# Designing a minibinder for a 3'-5' exoribonuclease

The target is a 3'-5' exoribonuclease from Pseudomonadota: MINHRPRAPFKPRYFVDTEFTSFDDCQLISVAIVGEDGREFYGERSDFECALCSDFVCETVLPQLGQFPGRAMPFEALRHELRAWLAQVPTKPKPVLCFDYVGDLHLVEHLIGGPLPKGWKTENVYTRLDNQRLAAYFAEHGHEHHALHDARANCRAFI

The starting minibinder is: VLASTQISRDLGVELQRDPADPRRFRIVLEREDEPPIVMLLMPGSTPEEALDAYRYVVRKRAR

In silico complex, binder last:
Amino acid sequence: MINHRPRAPFKPRYFVDTEFTSFDDCQLISVAIVGEDGREFYGERSDFECALCSDFVCETVLPQLGQFPGRAMPFEALRHELRAWLAQVPTKPKPVLCFDYVGDLHLVEHLIGGPLPKGWKTENVYTRLDNQRLAAYFAEHGHEHHALHDARANCRAFI
Amino acid sequence: VLASTQISRDLGVELQRDPADPRRFRIVLEREDEPPIVMLLMPGSTPEEALDAYRYVVRKRAR
Repeated sequence: MINHRPRAPFKPRYFVDTEFTSFDDCQLISVAIVGEDGREFYGERSDFECALCSDFVCETVLPQLGQFPGRAMPFEALRHELRAWLAQVPTKPKPVLCFDYVGDLHLVEHLIGGPLPKGWKTENVYTRLDNQRLAAYFAEHGHEHHALHDARANCRAFI
Repeated sequence: VLASTQISRDLGVELQRDPADPRRFRIVLEREDEPPIVMLLMPGSTPEEALDAYRYVVRKRAR
């Protein structure tokens, strides 16, 4: 069992992960945000163009969709849901959206139609994720290449 | 910037300029006994963005 570690109360971090069709002509498939305070968001974009998916995405990402009832929705509905969720996050102390790939941030910004709400900060945490903790998460839980599990894994791996 | 990572004996990842259009980047996943997977990046991607995408692929495949 992996022990929970305390987090600093003055800089709550929210770890985002996305799944997307490909690096070329990129479309969002799913997005998750996992906060150190226990808040989570997860949604799937139901109207992505399946033909844009790489073989890797078809083999590893698509089979894991549909496991959360009611969380697959068209782009505009997902936009509304994420905007509403972000607005509910307390901005004192200022929340930090953490990503390990800049494309995650770009996909979130495209989804919500603009920059993060006022009061949010961003941080690229690629160098702050412990690979051994990431591997331990997936050895215990599986579900690698699912946005929610990948975001949860990043939260656990952050140092 | 071109980069290369050998994840295992059978699996490697390279960041390259696209031979058809050297202004573009591609990520190539080299697999033993299988055709490589070519992941072309969006036109106009910066070297920094391409490196970020490359590192992401390496991490996703190293697990």

Every structure and binding outcome here is computed, not measured in an experiment.

## The binder's helix and flanking loops

Does predicted binding go up, down or stay flat with D52M and R59V in the binder's helix? Down. Both mutations swap a charge for a hydrophobic side chain. Neither this candidate nor its parent, the starting design, docks in a reliable pose, so contacts cannot explain the drop.

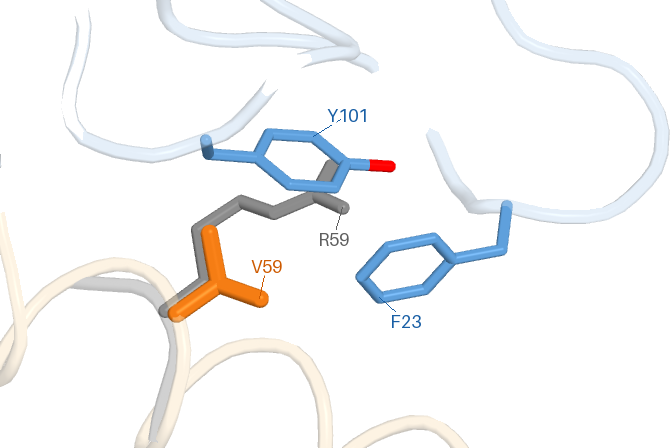
R59V near target F23 and Y101, with the old binder laid onto the new pose, the old side chain gray, the new one orange and target residues blue. In every panel, a dashed line is a polar contact in that particular model; a bond that most other predictions lack is treated as absent in the text.

Do the helix mutations R59L and K60L bring a predicted gain, a loss or no change? A loss. Leucines replace two positive charges, and the model still cannot place the binder with confidence.

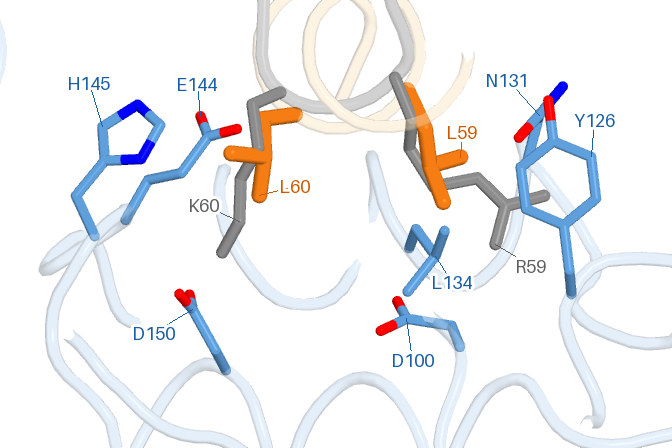
R59L and K60L with target D100, Y126, N131 and D150.

Is the interaction likely to be reinforced by A53F in the helix and R63Y at the binder's tip? No, it is likely undermined. The aromatic rings offer more surface to bury, but no trustworthy pose emerges to show what they do.

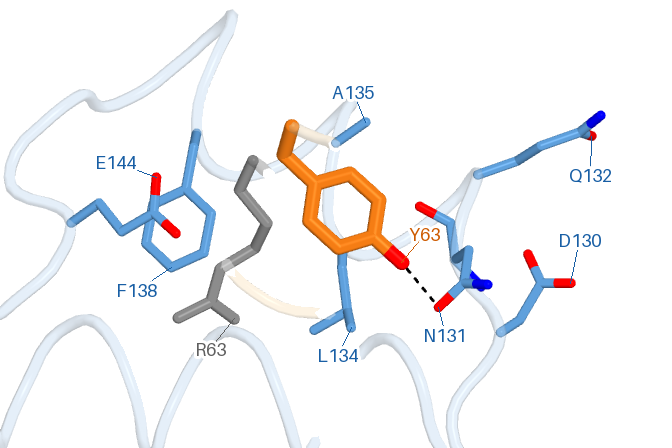
R63Y with target L134, F138 and E144.

Which way does predicted binding move with M42R, in a binder loop, and K60R in the helix? Sharply up, and a confident pose appears. R42 makes a backbone-to-backbone hydrogen bond with target F23 and rests against target D24. R60 forms salt bridges with target E19 and D150, and both hydrogen-bonds to and packs against target H145.

Arginine's broad guanidinium group can engage more partners than lysine's amine, which may suit this acidic pocket, though the mutations' shares cannot be separated. This candidate becomes the parent.

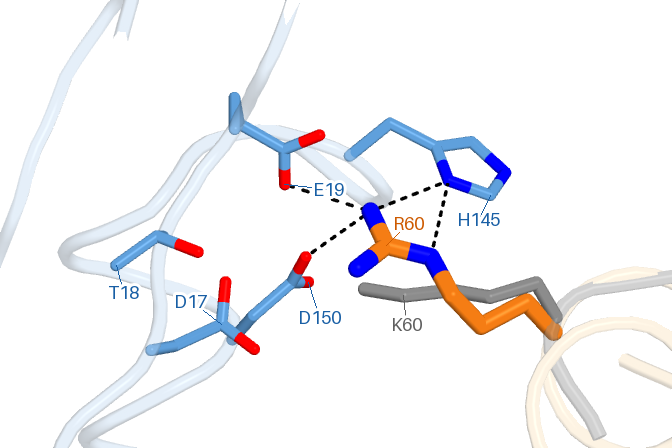
K60R with target D17, E19, H145 and D150.

Should we expect a gain, a loss or no change from R31L, in a binder strand, and R59K in the helix? A loss. Position 31 has no lasting target contact either way. R59 hydrogen-bonds to target N131 and the backbone of target Y126 and L129, whereas lysine keeps only the packing against Y126. Those missing bonds are the likeliest cause.

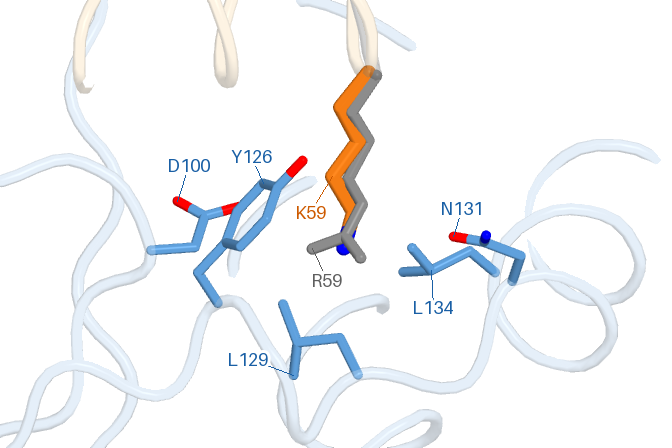
R59K with target Y126, L129 and N131.

## Around target F23, D24 and Y101

Are R24K, in a binder loop, and Y56F, in the helix, likely to strengthen the interaction? No, they likely weaken it. Despite its charge, K24 drops the salt bridge to target D24. The ring at binder position 56 shifts from target D100 and Y101 to F23 and Y101. Binder L40 gains packing on D24, but R42 loses its backbone bond to F23, R60 its hydrogen bond to H145, and D52 its contact with Y101.

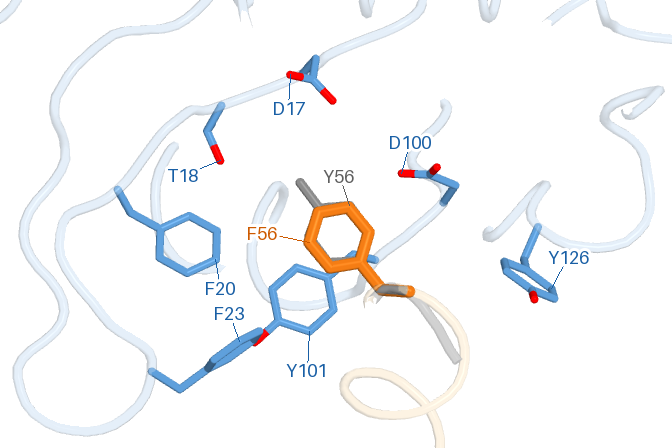
Y56F with target F23, D100 and Y101.

Is modelled binding up, down or flat after R24Q and the helix mutation E49N? Down. Neutral glutamine cannot form the salt bridge with target D24, and N49 gives up a faint contact with target H106. Binder L40 again meets D24, while D52 leaves Y101. The broken salt bridge, shared with the previous candidate, is a plausible cause.

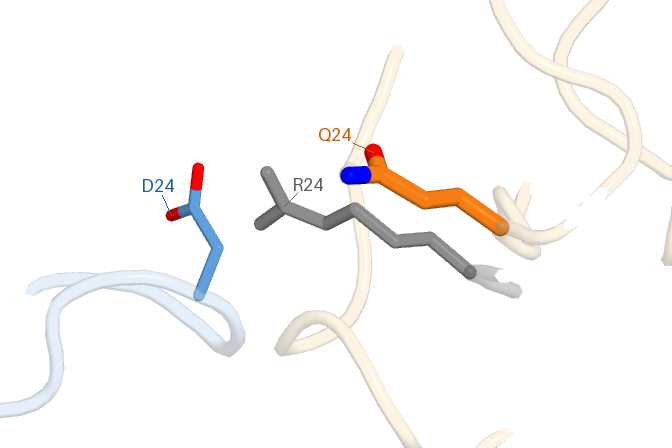
R24Q with target D24.

Do the loop mutation P43R and the helix mutation Y56M yield a predicted gain or loss? Essentially no change, so the parent stays. Binder P43 only grazes target D24, and arginine finds no steady partner. M56 packs against target F23 and Y101, suggesting that a flexible hydrophobic chain can stand in for the ring. Binder R59 gains contact with target L134 but loses its bond to L129, and R60 loses its hydrogen bond to H145 and salt bridge to D150.

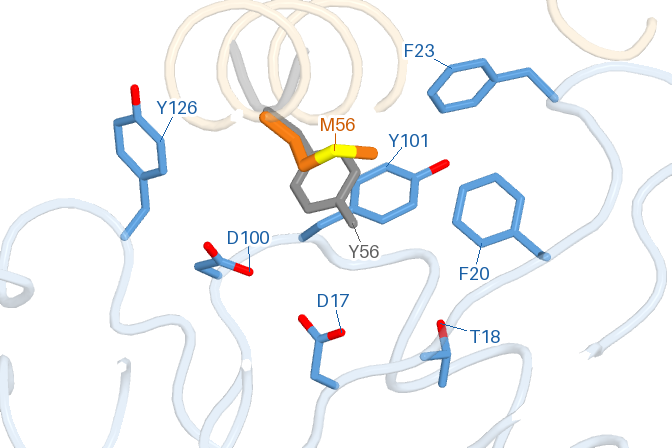
Y56M with target F23, D100 and Y101.

Is the interaction likely to be reinforced by R24Q together with the loop mutation L41F? No, it is likely undermined severely, and the pose becomes uncertain. In the parent, R24 pairs with target D24 and L41 lies against target F23. Since R24Q kept a pose earlier, the bulkier ring at 41 may be what crowds this patch.

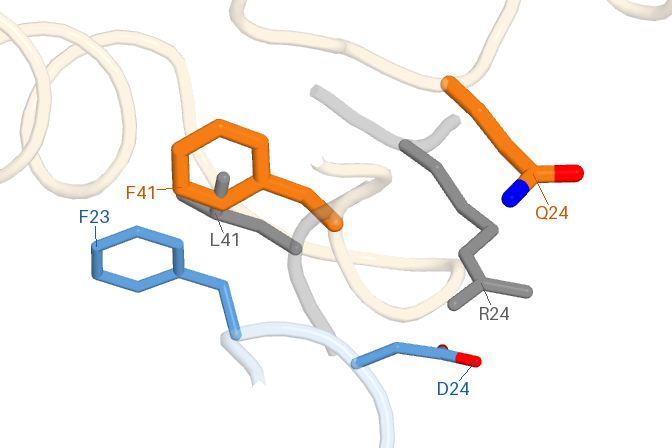
L41F and R24Q with target F23 and D24.

Where does predicted binding go with E49N and V57F, both in the helix? Down. N49 again leaves target H106. F57 keeps valine's contact with target F23 and also reaches target F56. Binder I27, R31 and I37 pick up target F23, E59 and D55 respectively, but binder D52 loses its hold on target Y101 and V102. The larger ring may tilt the binder, trading old contacts for less useful ones.

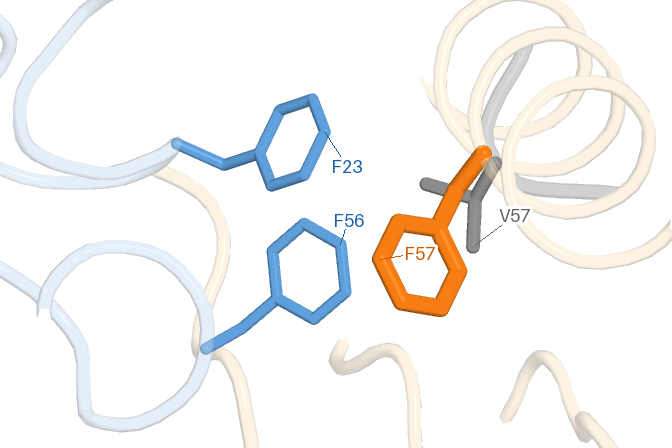
V57F with target F23 and F56.

## Along target Y126 and the neighboring surfaces

Is a gain, a loss or no change expected from R55K in the helix and R63K at the tip? No real change, and the parent is kept. K55 retains the packing on target Y126 and the hydrogen bond to it, which comes from the binder's backbone. K63 loses target F138 but preserves the salt bridge with E144, so charge may be enough there. Binder D52 and R59 lose their bonds to the backbone of target V102 and L129 respectively, at little apparent cost.

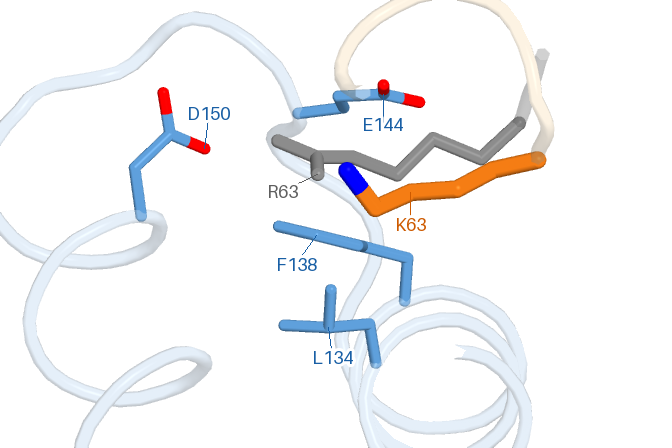
R63K with target F138 and E144.

Are L41A in the loop and R59Y in the helix likely to tighten the interaction? No, they likely weaken it greatly, leaving no dependable pose. Alanine has little of leucine's reach toward target F23, and tyrosine cannot reproduce arginine's spread of hydrogen bonds to target Y126, L129 and N131. Either could be responsible.

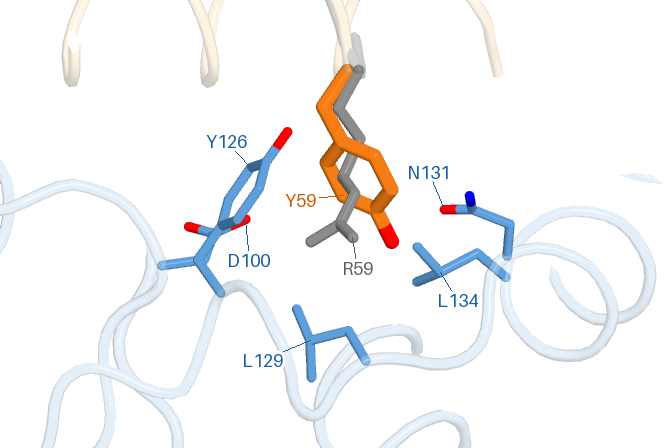
R59Y, overlaid on the parent's pose, with target Y126, L129 and N131.

Does computed binding rise, fall or hold with I37E, in a binder strand, and R55A in the helix? It rises substantially. E37 just brushes target F56, where isoleucine had no steady contact. A55 keeps both the backbone hydrogen bond and the packing with target Y126, so a long side chain seems unnecessary.

Nearby, binder R59 adds packing on target L134. R60 gains a salt bridge with target D100, while giving up E19 along with its packing and a hydrogen bond at H145. Shortening residue 55 may let the helix settle more favorably, but neither mutation is tested alone. This candidate becomes the parent.

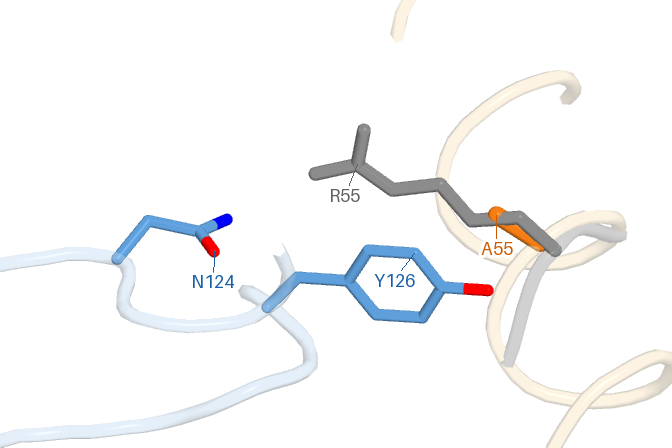
R55A with target N124 and Y126.

Do R42F in the loop and R61G in the helix give a predicted gain, a loss or no change? A large loss, with no reliable pose. In the parent, R42 bonds to the backbone of target F23 and lies against D24, while R61 packs on target F56. Phenylalanine may suit the acidic D24 poorly, and glycine both removes a packing side chain and tends to loosen helices.

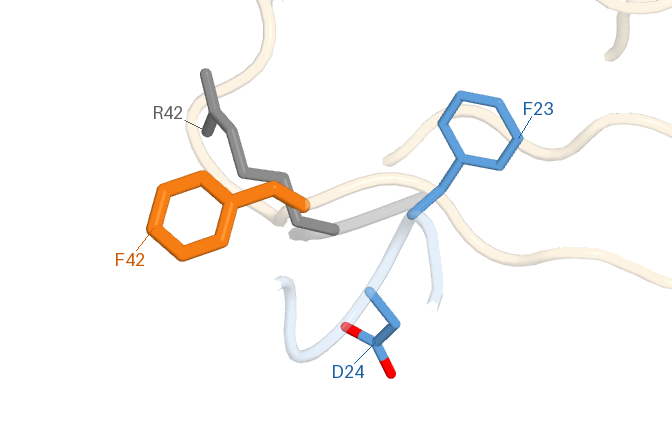
R42F with target F23 and D24.

Is the interaction likely to benefit from E30F, in a binder strand, and R61F in the helix? No, it likely suffers badly. Position 30 stays clear of the target, and F61 still packs on target F56, so local contacts explain little. Binder E37 gains bonds to the backbone of target D55 and F56, but A55 loses its bond to Y126, R59 leaves L134, and R60 trades D17 for E19. A shift of the helix may be the cost.

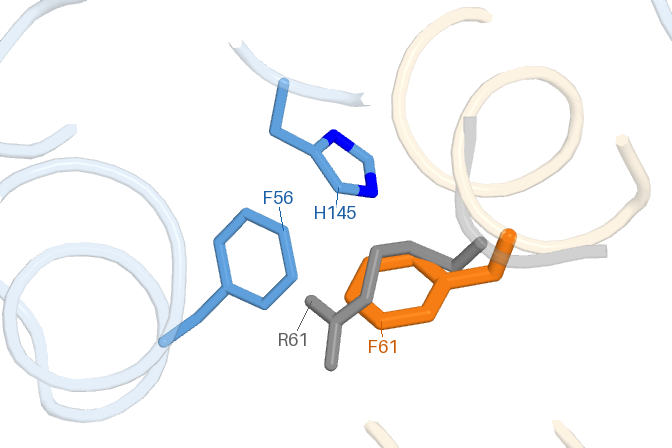
R61F with target F56 and H145.

Is predicted binding up, down or flat after the strand mutation M39Y and the helix reversion A55R? Down. Binder M39 packs against target F23, whereas tyrosine contacts target S54 instead. R55 makes the same Y126 contacts as alanine, and binder R60 swaps target D100 for E19. That echoes the earlier parent with R55, hinting that residue 55 influences how R60 sits, though lost F23 packing could also explain the drop.

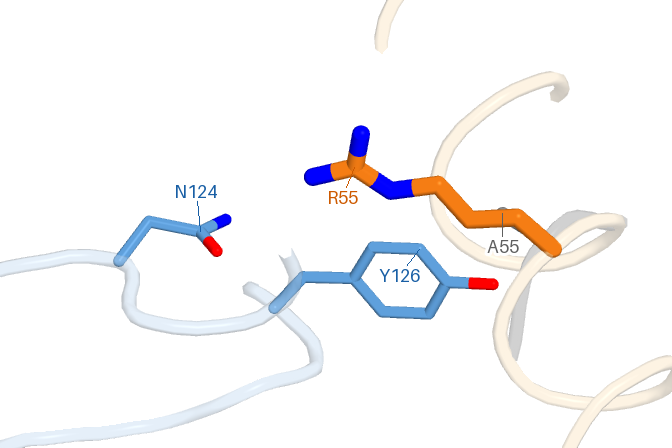
A55R with target N124 and Y126.

Does the model show a gain, a loss or no change for the helix mutations A55W and R59Y? A heavy loss, and the binder can no longer be placed with confidence. Tryptophan may be too bulky beside target Y126, where alanine suffices. Tyrosine replaces the arginine that engages target Y126, L129, N131 and L134, and both candidates carrying R59Y lack a reliable pose.

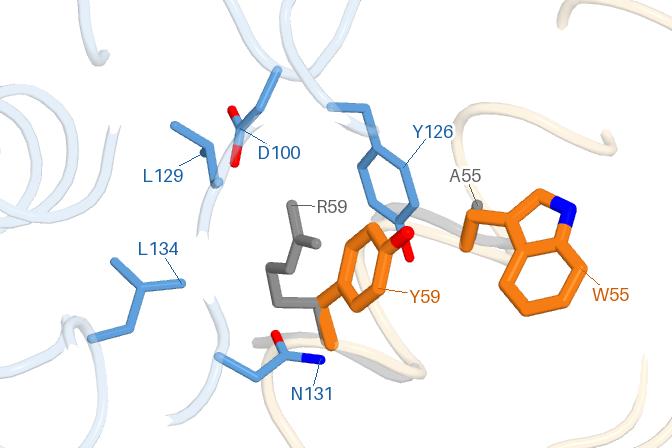
A55W and R59Y, overlaid on the parent's pose, with target Y126, L129, N131 and L134.

## What this target wants

The best design carries I37E, M42R, R55A and K60R, and is predicted to bind far better than the start, with a confident interface: VLASTQISRDLGVELQRDPADPRRFRIVLEREDEPPEVMLLRPGSTPEEALDAYAYVVRRRAR

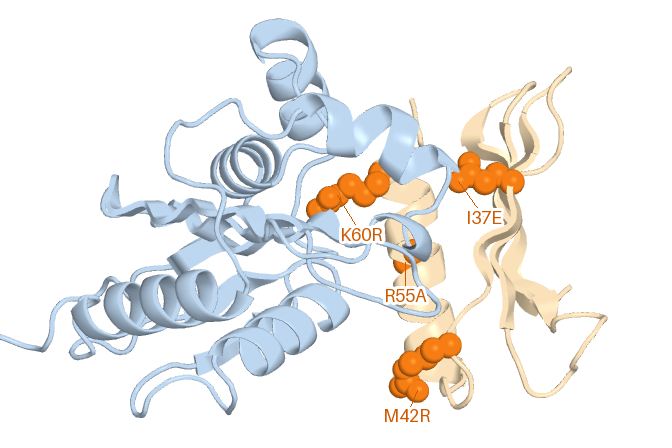
The final complex, with the target pale blue, the binder pale orange and side chains that differ from the start as orange spheres.

The predictions favor positive charge facing the target's acidic residues. Binder R60 pairs with target D17, D100 and D150, and R24 with target D24, while either arginine or lysine at 63 reaches target E144. Arginine is also favored at 59, where it hydrogen-bonds to target N131 and the backbone of Y126 and L129.

Around target F23, the models favor the hydrophobic packing of binder M39, L41, A53, Y56 and V57, with methionine apparently tolerated at 56. The backbones of binder L40 and R42 bond to target D24 and F23. Alanine suffices at 55 against target Y126, and binder R61 rests on target F56.

The predictions argue against replacing binder R24, L41, R59 or R61, and against adding aromatic bulk at 39, 42, 55 or 57. Because every candidate carries paired mutations, these preferences for single positions remain inferences.